Q: What is the target, and where does the binder sit on it?

A: It is lipoprotein LpqN from Rhodococcus, or possibly one domain of it. The modelled site centres on a helix bearing valines and acidic residues, flanked by loops and strands.

Q: The target sequence is: MPERPIGSDTMTVKEYLDAQQVTCTPSQPDAAAPVSVTIPQLPGWELAPPEAVPGAYTVLANPTNTSENWCPNAVLLHGELSAPVDAEQLLTCAFTDSRRLPDWRENESNRVPYQGHPSAFVRGVYIAEQWTVSATTRYVVVTHGSRQFMTQLTVTTLLDQADDLEVDVTVINVGLTITTS

The starting design, a helical minibinder of 66 residues, is: QSPAAREILRAADAYFSQGIDYEQYKKFFKKLMKELVRMGFSYTEQDEILRNVWIRYLIHQAKFAQ

Co-folded model of the target and the binder:
């Protein structure tokens, strides 16, 4: 009797890594590291203090566009995997991370490589308490020698601001730069 | 890069060399996003073009800040 999970026939990234007995150790920004990542800091976007999102690599916030107590933000995560995994399997799980968000409505998703690295991208809308949030998330798996890294960039605004901030969100996403040495 | 992508970047350089401000840049960028879709560029080509347009804007802005 085959069992087919409803709404969750794929794992989240966290669940996948746990099943593989692999941990992701958050990195700190270090231009001398063998793999480093950056996002552009546009006018109106400010570097948030490190405690704003513990474990994050970079957090940018746009306080002048705060609306309904929601501050538009970009959260960049970057970390090293304790052992390499199959990037395609991991990235298939990436969509589940978004699709489990409350009332998720997907606008776009793809597996187009990013700067030559395996990648998953998803854009959609979800409900967070009183807020209707427009979100983009890009996952990138970077292989450097025998080491493997996972990068995740999430940019969020209120849906009502998505048009006004469309250029900002796009530049942050396409401006994500991965440097290997 | 396709010849069409090279012409887009050259046109962006010419426009940015005039010392445009960020609001003018955003209008240009938004129009370009729509044009790339209309012209049928792949997602990868669109990303590369848009990223290069941002970088060129930064380069031109650095010249005018001196």

How are mutations to the binder judged?

A: All structures and effects on binding are computed, with none measured. Each design is compared with the best so far, called the working design.

Q: What does Y25S do in the binder's second helix?

A: It is predicted to be helpful, and it enters the working design. Y25 rests against target V171, whereas serine makes no steady contact. Binder Y22 gains contact with target L42 and D168, and binder T44 with target V112, while binder F29 and K30 lose some packing. The smaller residue may let the interface settle more comfortably.

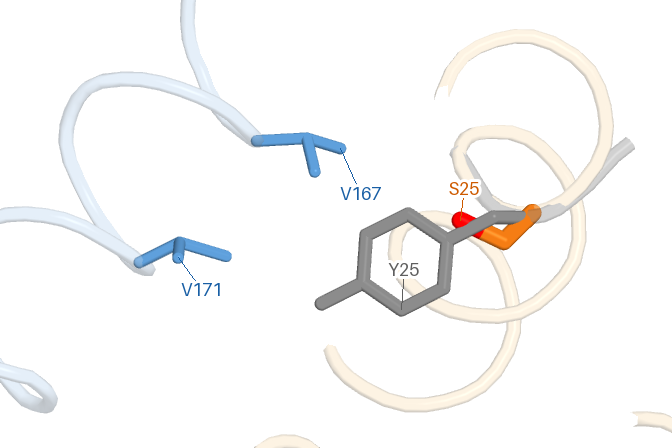
Y25S is shown with the old side chain in gray, the new one in orange, and target V167 and V171 in blue. In every panel, a dashed line is a polar contact in that particular model; the text goes by what most predictions agree on, which may be fewer bonds.

Q: What about F29V, a turn along the same helix?

A: The prediction is that it is very harmful, so F29 stays. The ring spans target V167 and V171, but valine reaches only V167. Binder L50 also leaves target V174, and binder R51 loses its hydrogen bond to the backbone of target L176. A hydrophobic side chain apparently needs enough reach here too.

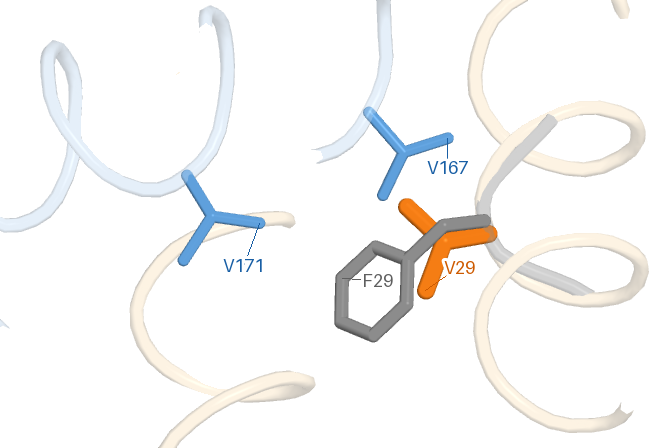
F29V is shown beside target V167 and V171.

Q: How does Y43N fare in the third helix?

A: It is predicted to be harmless, with no real gain, and the working design keeps Y43. Tyrosine lies against target strand residues E108 and N110, while asparagine only grazes them and V112. The ring's contact seems to contribute little.

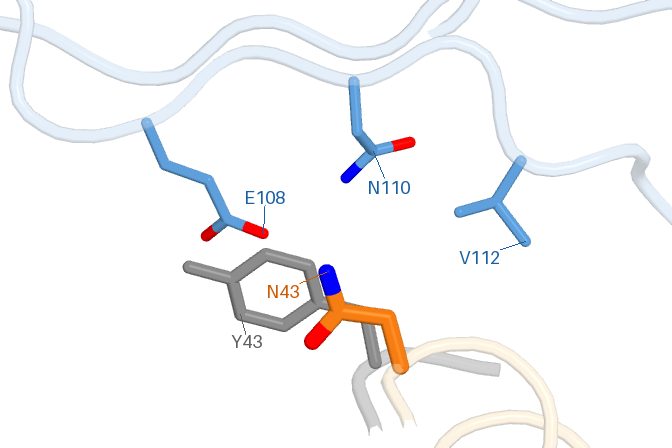
Y43N appears with target E108, N110 and V112.

Q: And Y22V, back in the second helix?

A: This mutation is predicted to be very harmful and is dropped. Y22 nestles against target L42, P43, V167 and D168, and hydrogen bonds to D168. With valine, the binder cannot be placed reliably, so its new contacts are unknown. Tyrosine plausibly suits this spot because its ring covers nonpolar groups while its hydroxyl can meet the acid.

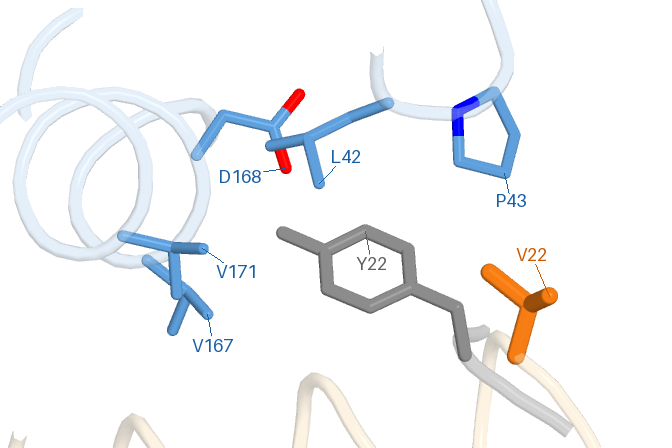
Y22V is laid onto the earlier design's pose, with target L42, P43, V167, D168 and V171.

Q: What happens with Y43H?

A: Histidine is predicted to be harmless but no improvement, so Y43 remains. It keeps contact with target E108 and gives up N110, while binder K26 and L50 slip away from target V167 and V174, respectively. Together with the asparagine design, this suggests a tolerant position.

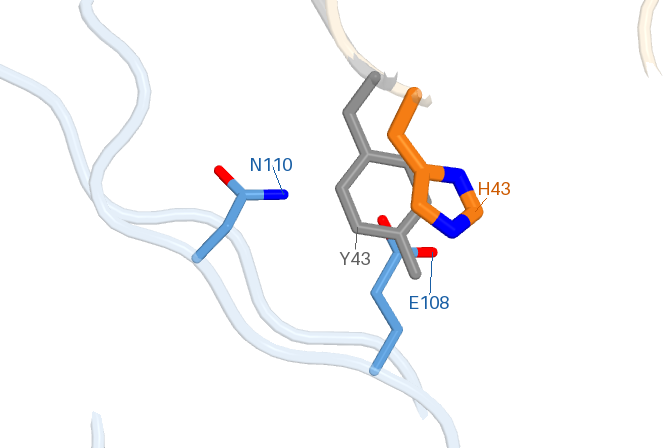
Y43H is drawn next to target E108 and N110.

Q: What is the effect of W54N, further along the third helix?

A: It is predicted to be very harmful, and W54 is retained. Tryptophan bridges the target's loop residues P40 and L42 and its helix residue V171. The asparagine design has no dependable bound arrangement, probably because a small polar amide cannot cover that broad hydrophobic patch.

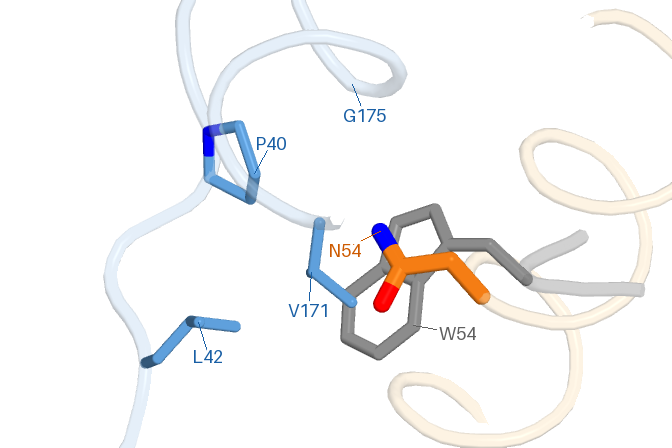
W54N is shown with target P40, L42, V171 and G175.

Q: And W54E at the same position?

A: Glutamate is predicted to be harmful and is also left out. It still touches target P40 and V171 but loses L42, and binder R51 loses its hydrogen bond to the backbone of target V174. Its longer chain may preserve some packing that asparagine cannot, although a charge is a poor match for these nonpolar residues.

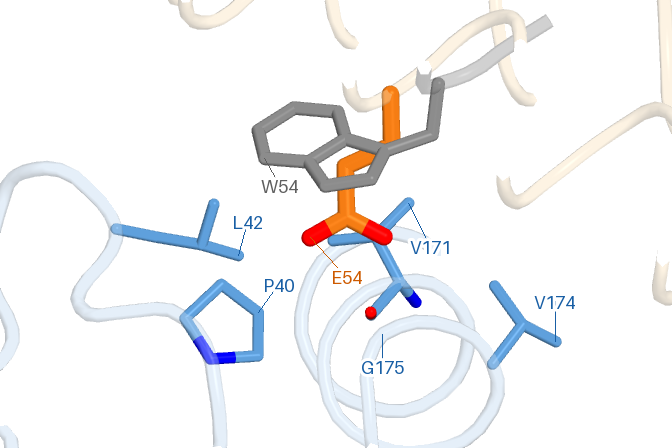
W54E appears among target P40, L42, V171, V174 and G175.

Q: What comes of T44G, early in the third helix?

A: Glycine is predicted to be helpful, so the working design becomes Y25S+T44G. Threonine leans on target loop residue V112, which glycine hardly brushes. The contacts do not explain the gain, and glycine usually makes a helix less stable.

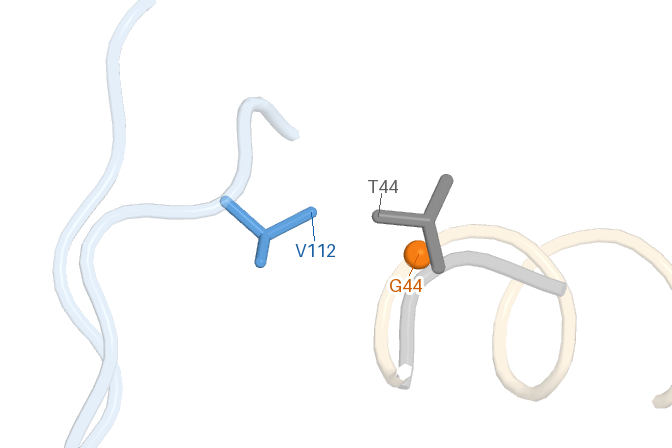
T44G is shown beside target V112.

Q: How does K26I do in the second helix?

A: It is predicted to be harmful, and K26 stays. Both side chains touch target V167, but only lysine forms a salt bridge with target D168. Binder K30 gains contact with V167, which apparently does not make up for removing a positive charge beside an acidic surface.

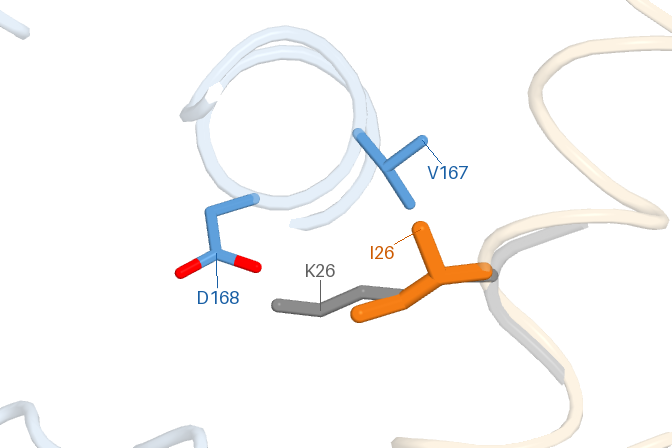
K26I is drawn with target V167 and D168.

Q: What about L50F in the third helix?

A: The larger residue is predicted to be harmful, so leucine is kept. L50 meets target V174, and phenylalanine extends to T170 and V171 as well. However, binder F29 loses target V171 and binder W54 loses target P40. The new ring may gain its contacts by crowding its neighbours out of theirs.

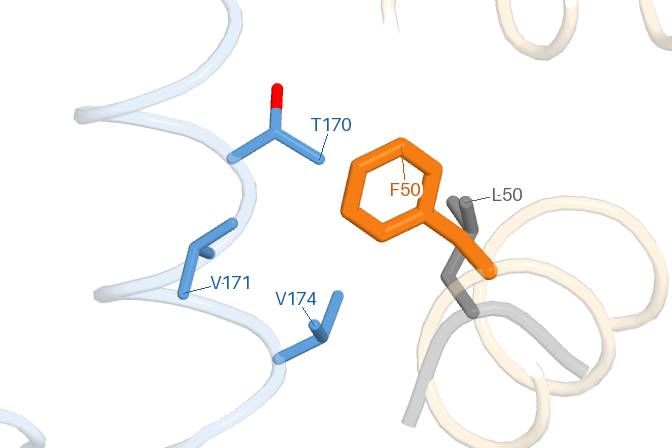
L50F appears alongside target T170, V171 and V174.

Q: What does D47W do, a turn earlier?

A: It is predicted to be very harmful and is not carried forward. D47 forms a salt bridge with R138 on a target strand. Tryptophan trades that for contact with target F121, N173 and V174, while binder F29 and L50 lose target V171 and V174, respectively. Both the lost charge pair and the added bulk could be responsible.

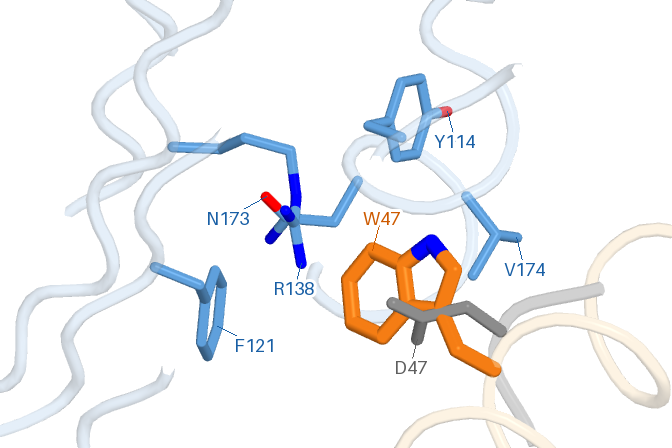
D47W is shown with target Y114, F121, R138, N173 and V174.

Q: What happens with S25F in the second helix?

A: Phenylalanine is predicted to be helpful, and the working design now carries F25 and G44. Where serine has no steady partner, the ring meets target V171. Binder F29 regains target T170 and binder K30 regains target V167, although target D168 loses its packing with binder Y22 and its salt bridge with binder K26. Tyrosine also reaches V171 yet does worse than serine, so its hydroxyl may carry a cost that phenylalanine avoids.

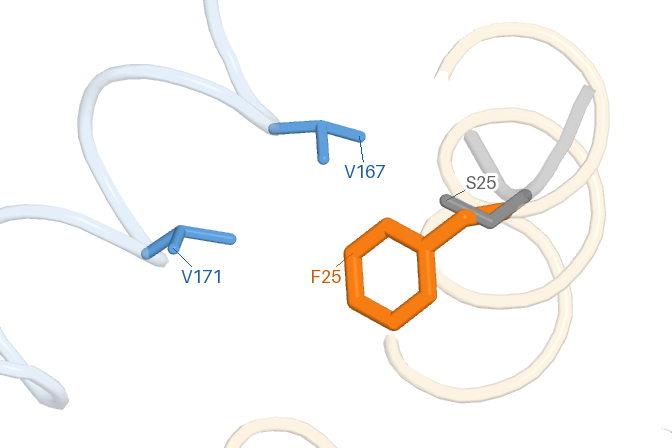
S25F is drawn beside target V167 and V171.

Q: How does D47F compare with this working design?

A: It is predicted to be harmful, leaving D47 in place. The ring lies against target Y114 and V174, but the salt bridge to target R138 disappears. Binder L50 loses target V174, and binder R51 loses its hydrogen bond to target T177. Added hydrophobic contact again seems a poor exchange for the charge pair.

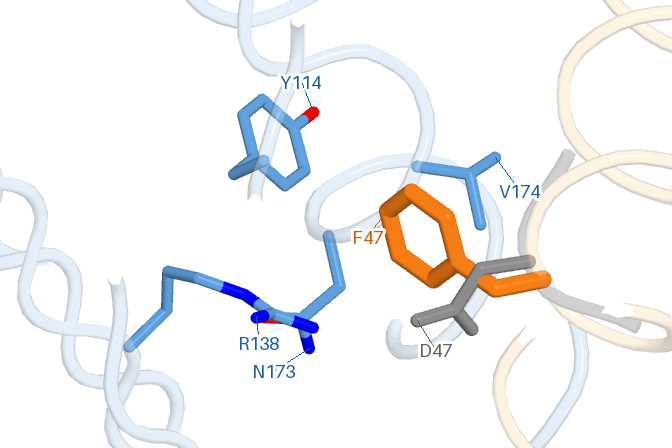
D47F appears with target Y114, R138, N173 and V174.

Q: And M33R in the second helix?

A: Arginine is predicted to be very harmful, so M33 stays. Methionine lies along target E166 and T170. Arginine keeps both, adding a salt bridge to E166 and a hydrogen bond to T170, but it comes close to the positive charge of target R123. Binder K30 also loses its hydrogen bond to the backbone of target D163. Repulsion and that loss likely outweigh the new bonds.

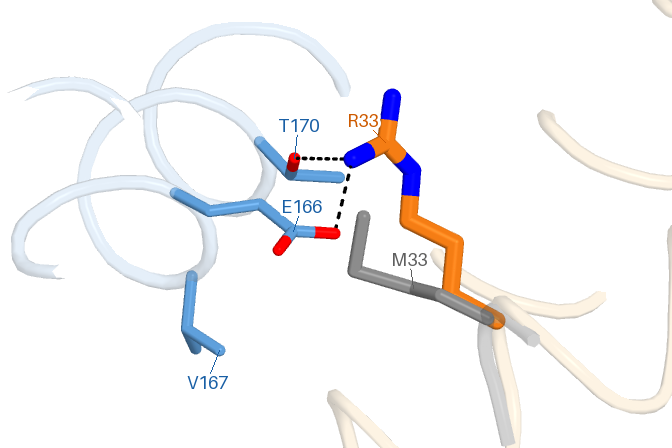
M33R is shown next to target E166, V167 and T170.

Q: What about K30Q on that helix?

A: This one is predicted to be harmless, with about the same result, and K30 is kept. Lysine hydrogen bonds to the backbone of target D163, pairs with E166 and touches V167. Glutamine loses the backbone bond but still touches V167 and hydrogen bonds to E166. A neutral polar partner appears sufficient.

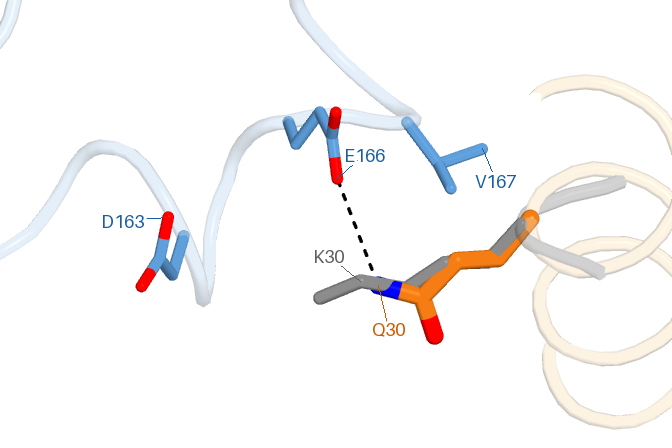
K30Q is drawn with target D163, E166 and V167.

Q: What does D47W do now that the binder has F25?

A: It is still predicted to be harmful, though by a smaller margin, and is set aside. Tryptophan again swaps the salt bridge to target R138 for contact with F121, N173 and V174. In every aromatic replacement of D47, binder L50 also loses target V174, so the effects of charge and size cannot be separated.

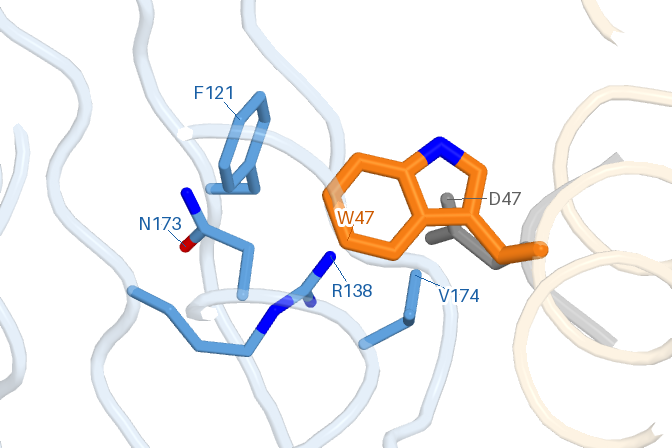
D47W appears beside target F121, R138, N173 and V174.

Q: How does F25N fare?

A: Asparagine is predicted to be very harmful, and F25 remains. The ring's contact with target V171 goes, nothing steady replaces it, and binder F29 loses target T170. Serine also lacks a steady contact here, so part of the cost may come from placing an amide near valines, or from asparagine's poor fit in helices.

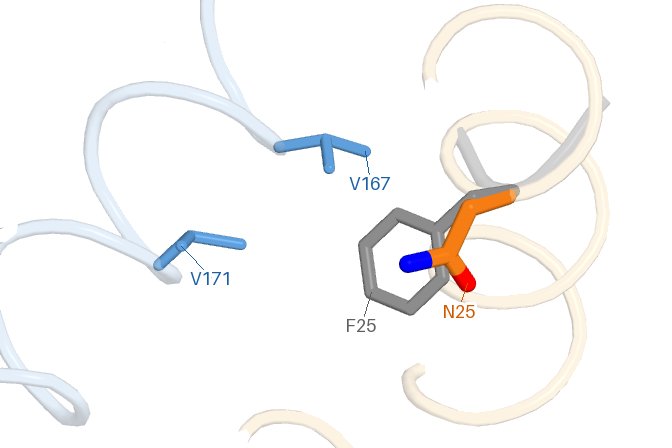
F25N is shown with target V167 and V171.

Q: Which design is best overall?

A: It is Y25F+T44G relative to the start, and its predicted binding is far better than the starting design's. Its sequence is: QSPAAREILRAADAYFSQGIDYEQFKKFFKKLMKELVRMGFSYGEQDEILRNVWIRYLIHQAKFAQ

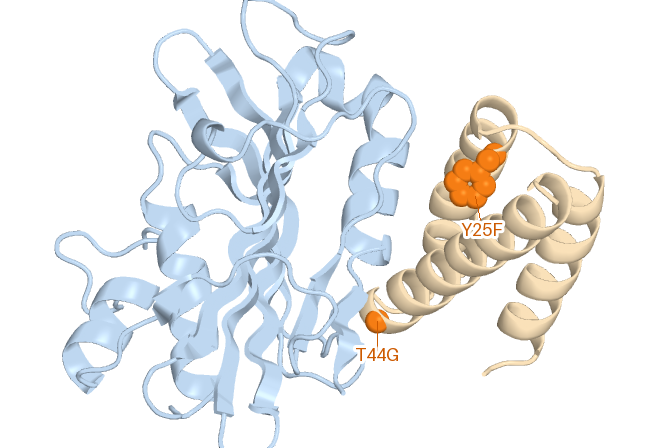
The whole final complex is shown with the target in pale blue, the binder in pale orange, and the side chains that differ from the start as orange spheres.

Q: What does this target want from a binder?

A: The predictions favor aromatic side chains over the target's helix valines and the adjoining loop. Binder Y22 covers target L42 and P43 and hydrogen bonds to D168, binder F29 spans target V167, T170 and V171, and binder W54 joins target P40 and L42 to V171. Smaller replacements at these positions all fare worse. At binder position 25, phenylalanine is preferred to the polar alternatives, including tyrosine.

Around that core, they favor binder D47 opposite target R138, lysine at 26, methionine at 33 and leucine at 50. Binder R51 hydrogen bonds to target T177 and the nearby backbone, though no mutation tests it directly. Glycine is favored at binder position 44 for unclear reasons, while positions 30 and 43 tolerate the polar replacements tried.

The predictions argue against a positive charge near target R123, a hydrophobic replacement for binder K26, and aromatic bulk at binder positions 47 and 50, where new contacts come at the expense of existing ones.